Reshaping a nanobody against a bacterial FHA domain

The target, an FHA domain protein from Butyrivibrio crossotus: MDSESLNKRGYIEGIRGVYAGYIIELEQGEQLIIGSSGSEANLVIRSDNVSSMHCVITCNGIVGSYIVTDFSKEGTYLSDGTRLSYGNPAIVPANTIVYIGDIENAFKVR

The starting nanobody: DVQLQASGGGSVQAGGSLRLSCVASQNIFLRSTVGWYRQVPGSQRERVALILVEYIRYAGSVEGRFTISRDNAKNSIYLQMNNLKPEDSAVYYCRALPRTAYWGQGTQVTVSS

Co-folded model of the target and the binder:
């Protein structure tokens, strides 16, 4: 990471599932759209427990803050036990684990 | 402490093509996210393309003209650049997250009109 990218990019780490061990880099304003359909999502998880367009994660340019918005049938859950309200953007602090549908698909916002 | 080496740059006329390569030590690209970036002197480094598994992103200015790809057997990542324009002239860099912490040397691309 160089000084030009400081405080402008987000990083999302795959914890469990097909993306485990990967780091996803987000530019400010770039949307990570997670879902089971490649026509609706840019990060695809092919699972019956994941909606075709499940949730959207963005970074807000402040280190340690992410915005997660749920659009799913199955739910988007935070590591503190919270189930996100459908359609409501939620501010999610760094080091929170986000579960997509169930515990088998997990990402850590860094 | 692994560095990636970007190569394949050069001078071409507008409309031309170049293929950049990024080669690393064995197995670095397995479970790595790889990005191509470019920088013109006096400007901030711009992300051009990013790839992991099926997730691929391009800068809007290069979408449809550039293609990022990987060859796991050769431990290599490529950037195919077609229909090059003078504004694509820059030093191009590659980086693999999380394995590389520092920018290596880039490869110069110069597109003349």
């Amino acid at each position: 990471m160089d000084s030009e990218s400081l405080n402008k990019r987000g990083y999302i780490e795959g914890i469990r599932g097909v993306y485990a061990g990967y780091i996803i880099e987000l530019e400010q304003g770039e949307q990570l759209i997670i879902g089971s359909s490649g026509s609706e999502a840019n990060l695809v998880i092919r699972s019956d427990n994941v909606s075709s367009m499940h949730c959207v994660i963005t970074c807000n340019g402040i280190v340690g803050s992410y915005i997660v918005t749920d659009f799913s049938k199955e739910g988007t859950y935070l590591s503190d036990g919270t189930r996100l309200s459908y359609g409501n953007p939620a501010i999610v602090p760094a080091n929170t684990i986000v579960y997509i549908g169930d515990i088998e698909n997990a990402f850590k916002v860094r | 402490d692994v560095q990636l080496q970007a190569s394949g740059g050069g001078s071409v006329q507008a409309g031309g093509s170049l293929r950049l390569s990024c080669v690393a030590s064995q197995n670095i690209f397995l479970r790595s996210t790889v990005g191509w970036y470019r920088q013109v002197p006096g400007s901030q480094r711009e992300r051009v393309a990013l790839i992991l598994v099926e997730y691929i992103r391009y800068a809007g200015s290069v979408e449809g003209r550039f293609t990022i790809s990987r060859d796991n057997a050769k431990n290599s990542i490529y950037l195919q650049m077609n229909n090059l324009k003078p504004e694509d002239s820059a030093v191009y860099y590659c980086r693999a997250l999380p394995r590389t912490a520092y920018w290596g040397q880039g490869t110069q691309v110069t597109v003349s009109s």

The site centers on a target strand running from Tyr22 to Glu27. The target's Tyr19, Tyr22, Ile23 and Ile24 offer nonpolar surface, while its Glu25, Glu27 and Glu30 form an acidic patch. Numbering is sequential along each chain, with no antibody scheme, and residues belong to the binder unless assigned to the target.

All structures and binding effects here are computed predictions, not measurements. Each trial alters the reference, meaning the best design so far.

Problem: In trial 1, is p.Leu52Gly/p.Leu97Ile predicted to outperform the reference in binding?

Solution: No, it falls far short, with no reliable binding mode. Leu52 in CDR2 rests against the target's Tyr19, Tyr22 and Ile24, and Leu97 in CDR3 against its Tyr11, Ile23 and Glu25. Glycine removes one side chain and isoleucine reshapes the other, so either could spoil the fit.

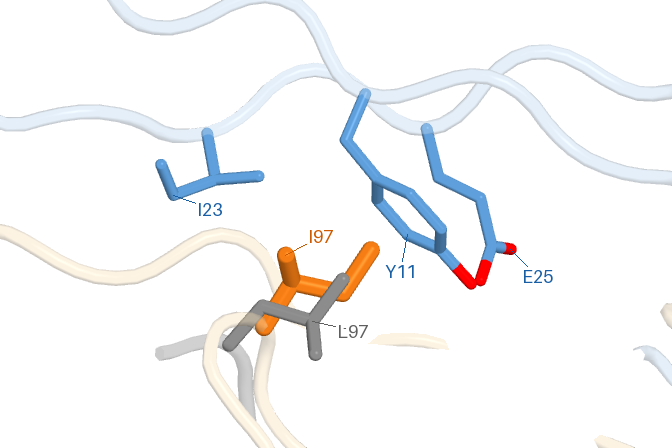
The p.Leu97Ile replacement laid onto the reference's pose, old side chain gray and new orange, with target Tyr11, Ile23 and Glu25 in blue. Only one of the repeated predictions is pictured each time, with dashes for its possible hydrogen bonds; the text counts only contacts that most of the models share.

Problem: Is predicted binding lost with p.Thr33His/p.Arg57Lys in trial 2?

Solution: Yes, it declines sharply, and the complex cannot be modeled with confidence. Thr33 in CDR1 hydrogen-bonds to the backbone of target Ile23, and Arg57 in CDR2 forms a salt bridge with target Glu30. Histidine may be too bulky, while lysine keeps the charge but has less reach.

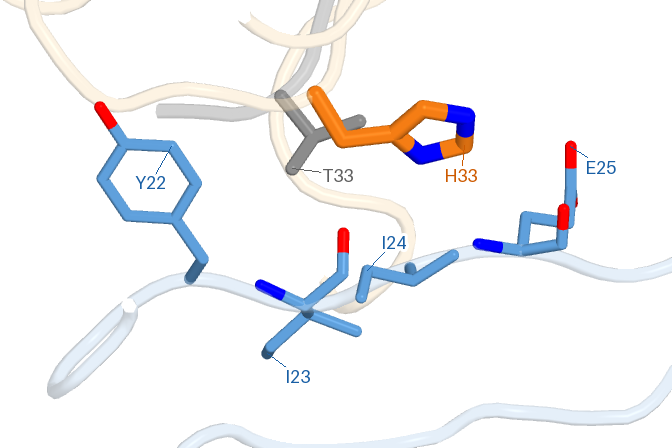
The p.Thr33His replacement beside target Tyr22, Ile23, Ile24 and Glu25.

Problem: Would trial 3's p.Arg31Tyr/p.Arg95His tighten or loosen the modeled grip?

Solution: Loosen it greatly, leaving the placement uncertain. Arg31 in CDR1 leans on target Tyr22, and Arg95 in CDR3 pairs with target Glu25. Histidine, shorter and mostly neutral, is probably a poor partner for that acid.

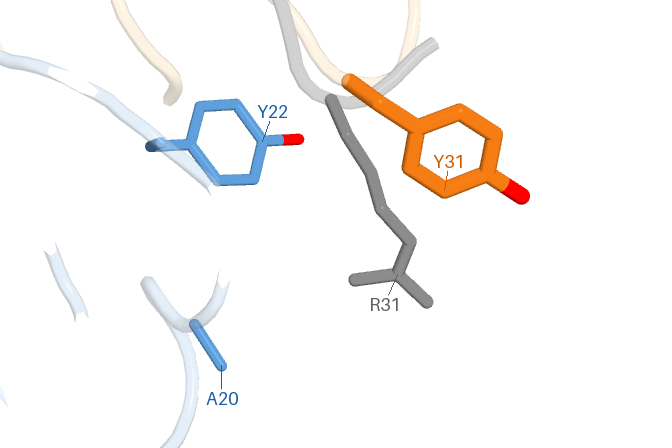
The p.Arg31Tyr replacement near target Ala20 and Tyr22.

Problem: Is trial 4's p.Val53Leu/p.Pro98Gly expected to bind less well than the reference?

Solution: No, it is predicted to bind better and becomes the reference. Leu53 in CDR2 keeps valine's contacts with target Tyr19 and Tyr22, and its longer side chain may suit those rings. Gly98 in CDR3 gives up most of proline's contact with target Ile23. The backbone of Leu30 gains a hydrogen bond to target Tyr22, though Arg31, Leu50 and Arg57 lose some packing. Either replacement could be responsible.

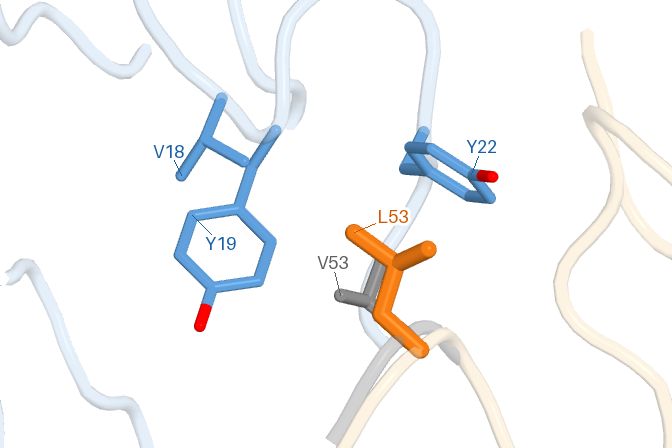
The p.Val53Leu replacement among target Val18, Tyr19 and Tyr22.

Problem: In trial 5, p.Leu53Gln/p.Leu97Tyr would impair predicted recognition. True?

Solution: True, and badly. Gln53 keeps leucine's tyrosine contacts and adds a hydrogen bond to the backbone of target Val18, while Tyr97 still meets target Tyr11 and Ile23. Tyr55 gains a bond to target Glu30, but Leu52 leaves target Tyr19. These contacts hardly explain so large a drop.

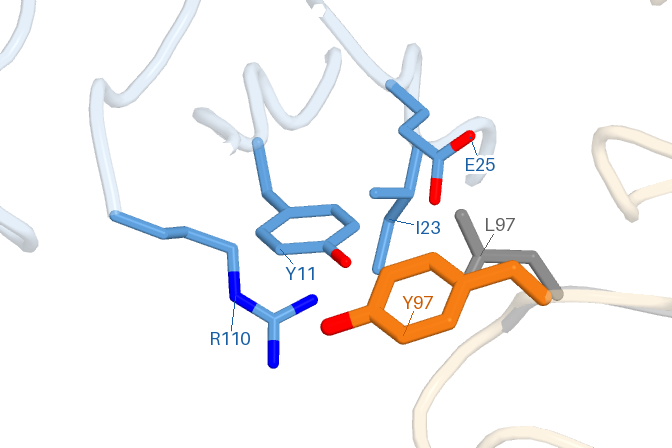
The p.Leu97Tyr replacement with target Tyr11, Ile23, Glu25 and Arg110.

Problem: Is it correct that trial 6's p.Glu54Tyr/p.Tyr55Phe outperforms the reference in predicted binding?

Solution: Incorrect; it underperforms by far. Within CDR2, Phe55 preserves tyrosine's packing against target Ile24, Leu32, Asn42 and Leu43, but Tyr54 trades a salt bridge with target Arg46 for no lasting contact. The lost charge pair is the visible suspect, though the missing hydroxyl at 55 may also matter.

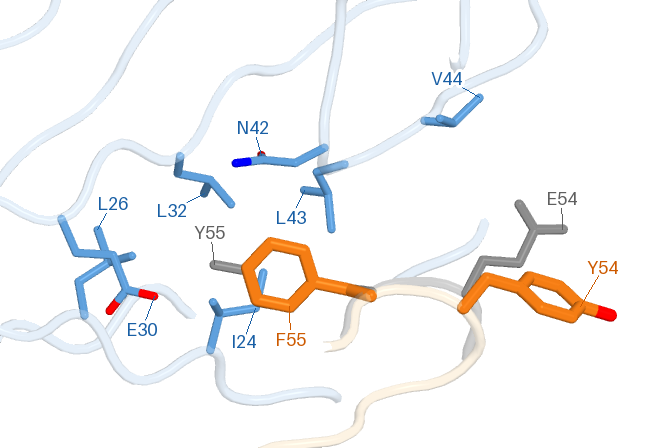
The p.Tyr55Phe and p.Glu54Tyr replacements with target Ile24, Leu32, Asn42 and Leu43.

Problem: Does p.Leu30Val/p.Leu97Tyr cost any predicted binding in trial 7?

Solution: Yes, binding declines. Val30 in CDR1 loses the backbone bond to target Tyr22. Tyr97 stays on target Ile23 but shifts from its Tyr11 to Glu25, bonding to the backbone there. Arg31 and Tyr37 also gain packing. Both Tyr97 variants fare poorly, hinting that leucine fits better.

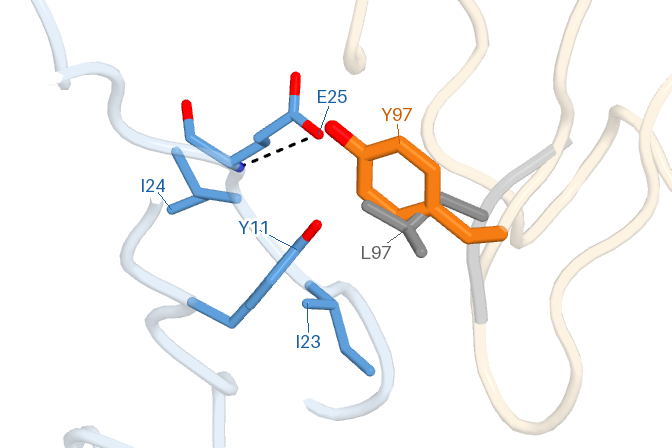
The p.Leu97Tyr replacement with target Tyr11, Ile23, Ile24 and Glu25.

Problem: Would p.Leu50Phe/p.Tyr55Val tighten or loosen the predicted hold in trial 8?

Solution: Loosen it considerably. In CDR2, Leu50 only grazes target Glu25, and Phe50 finds no stable partner. Val55 seems too short for tyrosine's hydrophobic patch, merely brushing target Tyr19 and Asn42. Despite new contacts from Arg45 and Leu53, salt bridges to target Glu27, Glu30 and Arg46 are lost.

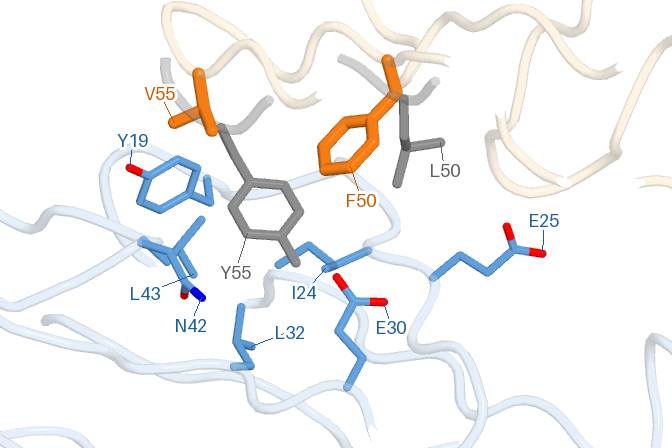
The p.Tyr55Val and p.Leu50Phe replacements with target Tyr19, Ile24, Glu25 and Asn42.

Problem: Does trial 9's p.Thr33Ser/p.Tyr55Ala bind less well in the model?

Solution: Yes, far less well, with no dependable docking. Serine retains a hydroxyl that could bond to target Ile23, so the likelier cause is alanine vacating the space against target Ile24, Leu32 and Leu43.

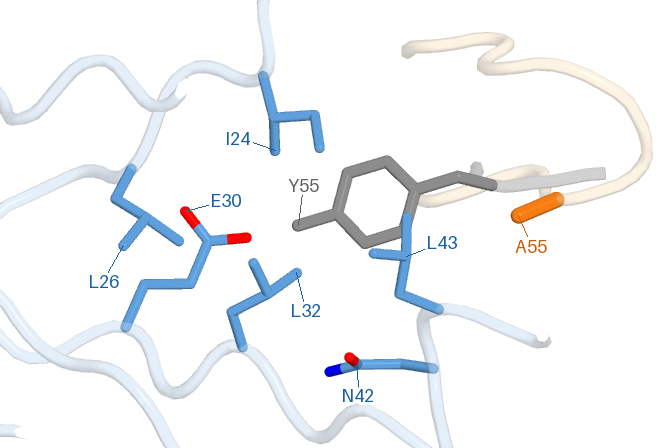
The p.Tyr55Ala replacement facing target Ile24, Leu32, Asn42 and Leu43.

Problem: Trial 10's p.Arg31Lys/p.Arg57Leu would weaken predicted recognition. True?

Solution: True, severely, and no trustworthy complex emerges. In this reference Arg31 hydrogen-bonds to the backbone of target Ala20, which lysine may not reproduce. Leucine at 57 has no charge to offer target Glu30.

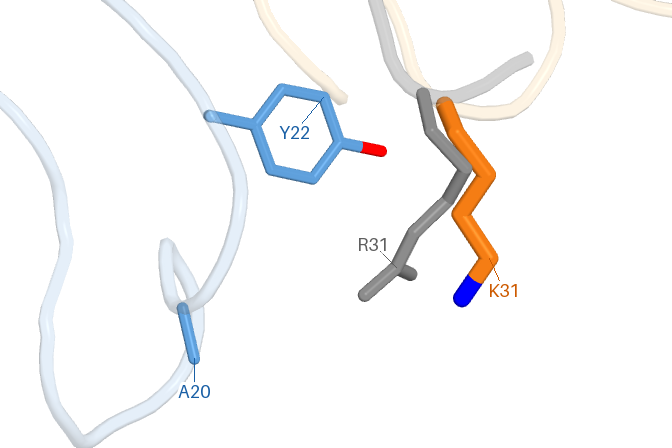
The p.Arg31Lys replacement near target Ala20 and Tyr22.

Problem: In trial 11, is p.Arg31Ala/p.Leu53Asn predicted to beat the reference?

Solution: No, it underperforms. Ala31 loses the bond to target Ala20 and only skims its Gly21 and Tyr22. The polar Asn53 keeps just a faint contact with target Tyr19, where leucine covered both tyrosines. Both losses plausibly contribute.

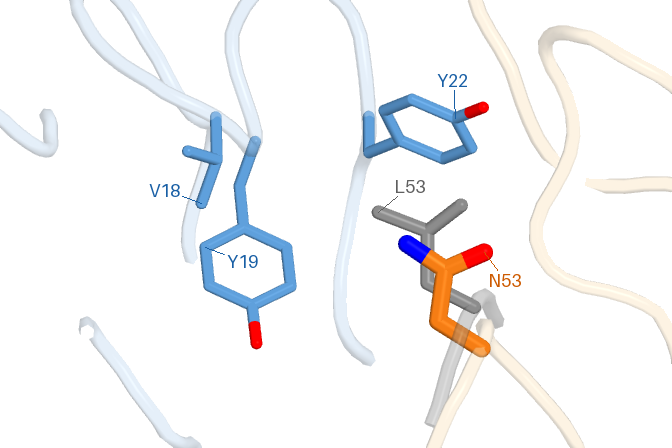
The p.Leu53Asn replacement among target Val18, Tyr19 and Tyr22.

Problem: Is predicted binding lost with trial 12's p.Leu30Ser/p.Leu52Val?

Solution: No, it's gained, and both replacements enter the reference. Ser30 keeps the bond to target Tyr22, which uses the binder's backbone and needs no leucine. Val52 stays against target Tyr19 and Tyr22 while releasing its Ile24, and Leu53 now reaches target Val18. The smaller side chains may let the loops settle better.

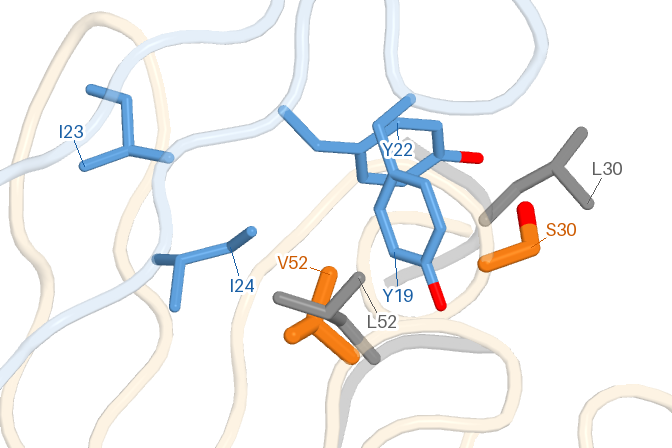
The p.Leu52Val and p.Leu30Ser replacements with target Tyr19, Tyr22, Ile23 and Ile24.

Problem: Would trial 13's p.Tyr55Phe/p.Arg57Tyr tighten or loosen the computed grip?

Solution: Loosen it a great deal. Tyr57 exchanges the salt bridge with target Glu30 for packing and a backbone bond at target Asn42. Phe55 leaves target Ile24, Leu32, Asn42 and Leu43, touching only its Tyr19 and Val44. Ser30 and Val52 lose their tyrosine contacts, suggesting a wider slip.

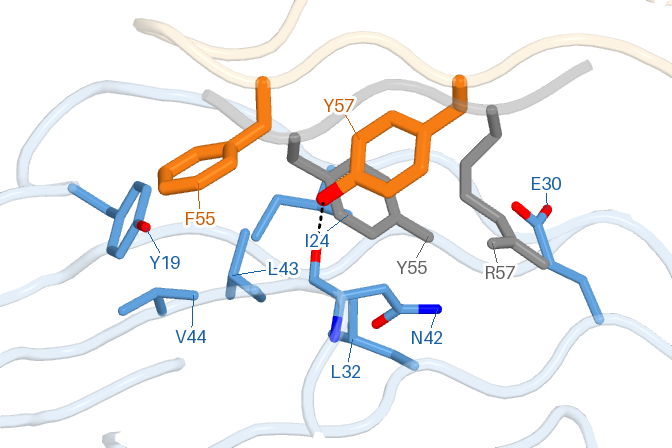
The p.Tyr55Phe and p.Arg57Tyr replacements with target Tyr19, Glu30, Asn42 and Val44.

Problem: Is p.Thr33Ser/p.Leu53Ala expected to bind less well in trial 14?

Solution: Yes, predicted binding is much weaker. Ser33 maintains the bond to target Ile23. Ala53 still touches the target's tyrosines but no longer its Val18, and Val52 loses target Tyr19. Thinner hydrophobic packing is the likelier cause.

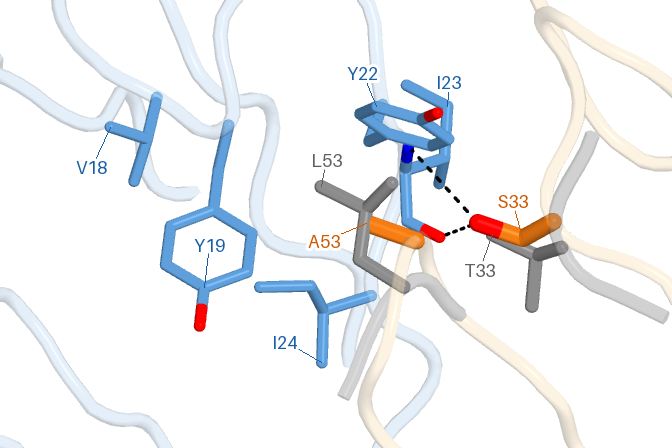
The p.Leu53Ala and p.Thr33Ser replacements with target Val18, Tyr19, Tyr22 and Ile23.

Problem: In trial 15, p.Tyr55Thr/p.Arg95Lys would impair modeled recognition. True?

Solution: True, greatly, and the binder's position becomes unclear. Threonine probably cannot span the ring's patch, which now includes target Tyr19. Lys95 stays positive but may not match arginine's geometry at target Glu25.

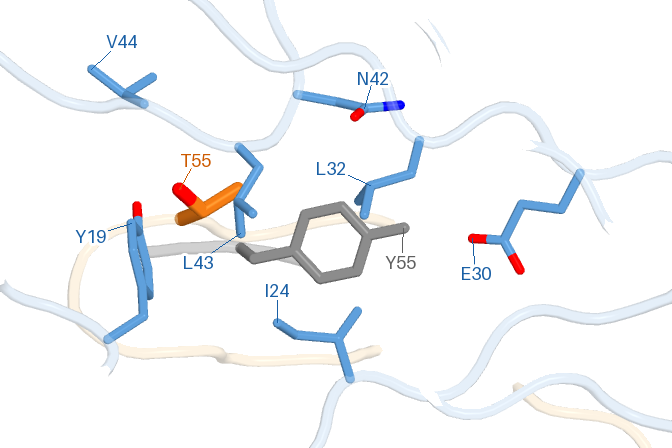
The p.Tyr55Thr replacement facing target Tyr19, Ile24, Leu32 and Leu43.

Problem: Is it correct that p.Thr33Trp/p.Gly98Phe outperforms the reference in trial 16's prediction?

Solution: Incorrect; it does far worse and yields no convincing complex. Thr33 bonds to target Ile23 and Gly98 lightly touches the same residue, so large rings at these positions probably crowd the strand.

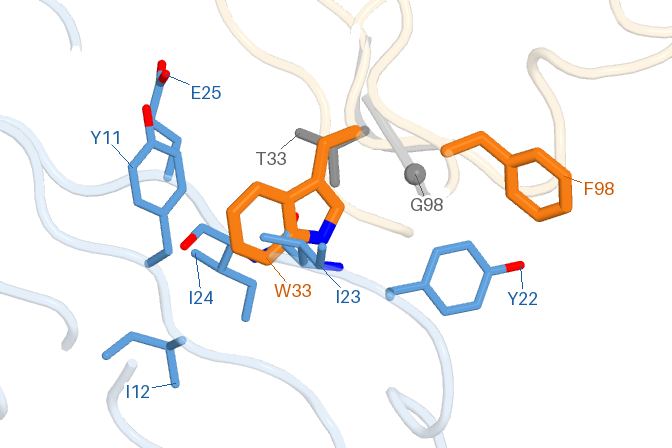
The p.Thr33Trp and p.Gly98Phe replacements laid onto the reference's pose, by target Tyr11, Tyr22 and Ile23.

Problem: Is computed binding lost with p.Arg31Leu/p.Arg95Ile in trial 17?

Solution: Yes, it falls steeply, with no secure placement. Arg31 now only grazes target Tyr22. Isoleucine at 95 removes a positive charge near target Arg9, but also the salt bridge to target Glu25, which may matter more.

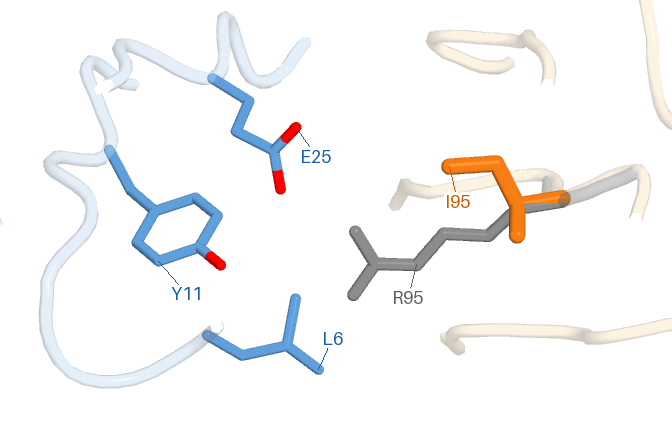
The p.Arg95Ile replacement laid onto the reference's pose, near target Leu6, Tyr11 and Glu25.

Problem: Would trial 18's p.Thr33Ser/p.Arg99Ser tighten or loosen the predicted grip?

Solution: Tighten it, and this becomes the reference. Ser33 keeps the bond to target Ile23, and position 99 in CDR3 makes no steady contact before or after. Arg95 no longer sits close to target Arg9, so reduced repulsion may help, though neither replacement can be credited alone. The earlier Ser33 variants probably suffered from their accompanying alanines.

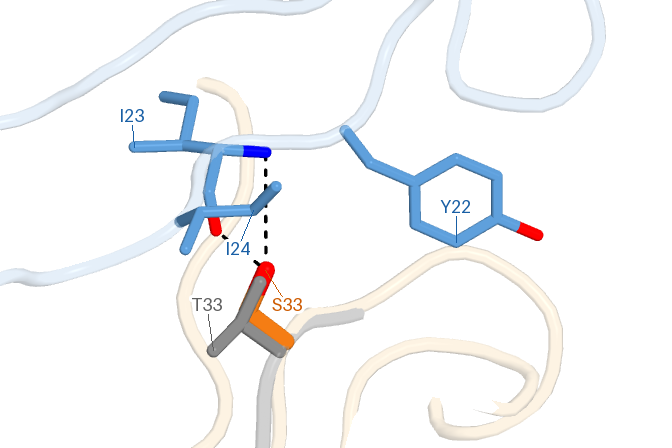
The p.Thr33Ser replacement beside target Tyr22, Ile23 and Ile24.

Problem: Does trial 19's p.Ser33Ala/p.Arg57Lys bind less well in the model?

Solution: Yes, far less well. Without a hydroxyl, Ala33 loses the bond to target Ile23, and Lys57 scarcely reaches target Glu30. Leu53 also leaves target Val18, and Tyr55 leaves target Tyr19. Losing both polar anchors may let CDR2 drift.

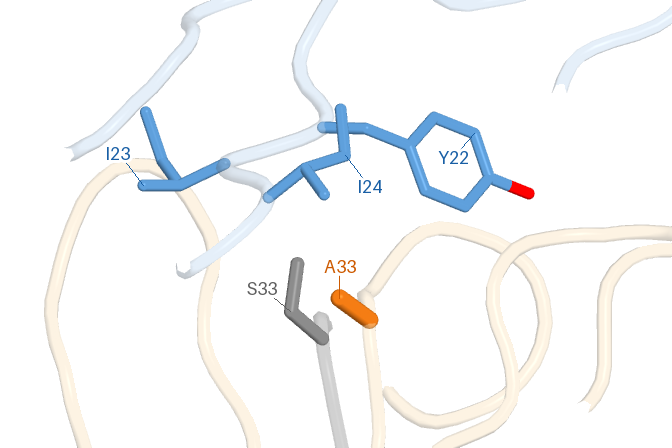
The p.Ser33Ala replacement beside target Tyr22, Ile23 and Ile24.

The best design comes from trial 18 and carries p.Leu30Ser/p.Thr33Ser/p.Leu52Val/p.Val53Leu/p.Pro98Gly/p.Arg99Ser. It is predicted to bind far better than the start, with a confidently modeled interface.

Its sequence: DVQLQASGGGSVQAGGSLRLSCVASQNIFSRSSVGWYRQVPGSQRERVALIVLEYIRYAGSVEGRFTISRDNAKNSIYLQMNNLKPEDSAVYYCRALGSTAYWGQGTQVTVSS

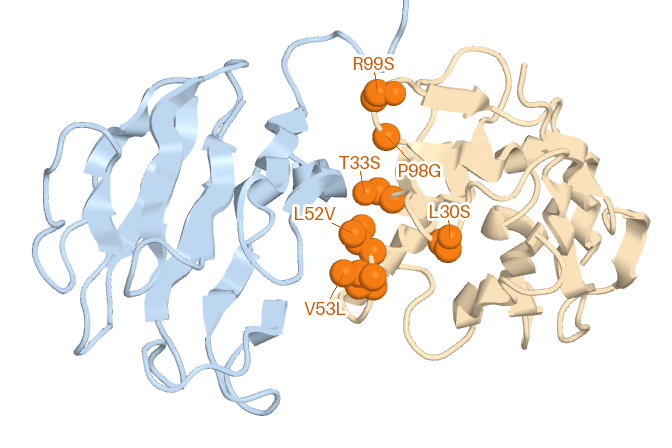
The final complex, target pale blue and binder pale orange, with side chains that differ from the start as orange spheres.

Since replacements came in pairs, the preferences at single positions are inferences. For the target's nonpolar surface, the predictions favor Val52 and Leu53 against its Tyr19 and Tyr22, Tyr55 across its Ile24, Leu32 and Leu43, and Leu97 on its Tyr11 and Ile23. Along the strand, they favor a small hydroxyl side chain at 33 for the backbone of target Ile23, and a backbone bond from Ser30 to target Tyr22.

For the charged residues, they favor Arg95 at target Glu25, Arg57 at target Glu30 and Glu54 at target Arg46. Framework Tyr37 and Arg47, never varied, also engage the acidic patch. Arg31 seems worth keeping, although its contacts do not explain why. The predictions disfavor lysine in place of these arginines, bulky rings at 33, 97 or 98, tiny or polar side chains at 53, and any of the tested substitutes for Tyr55.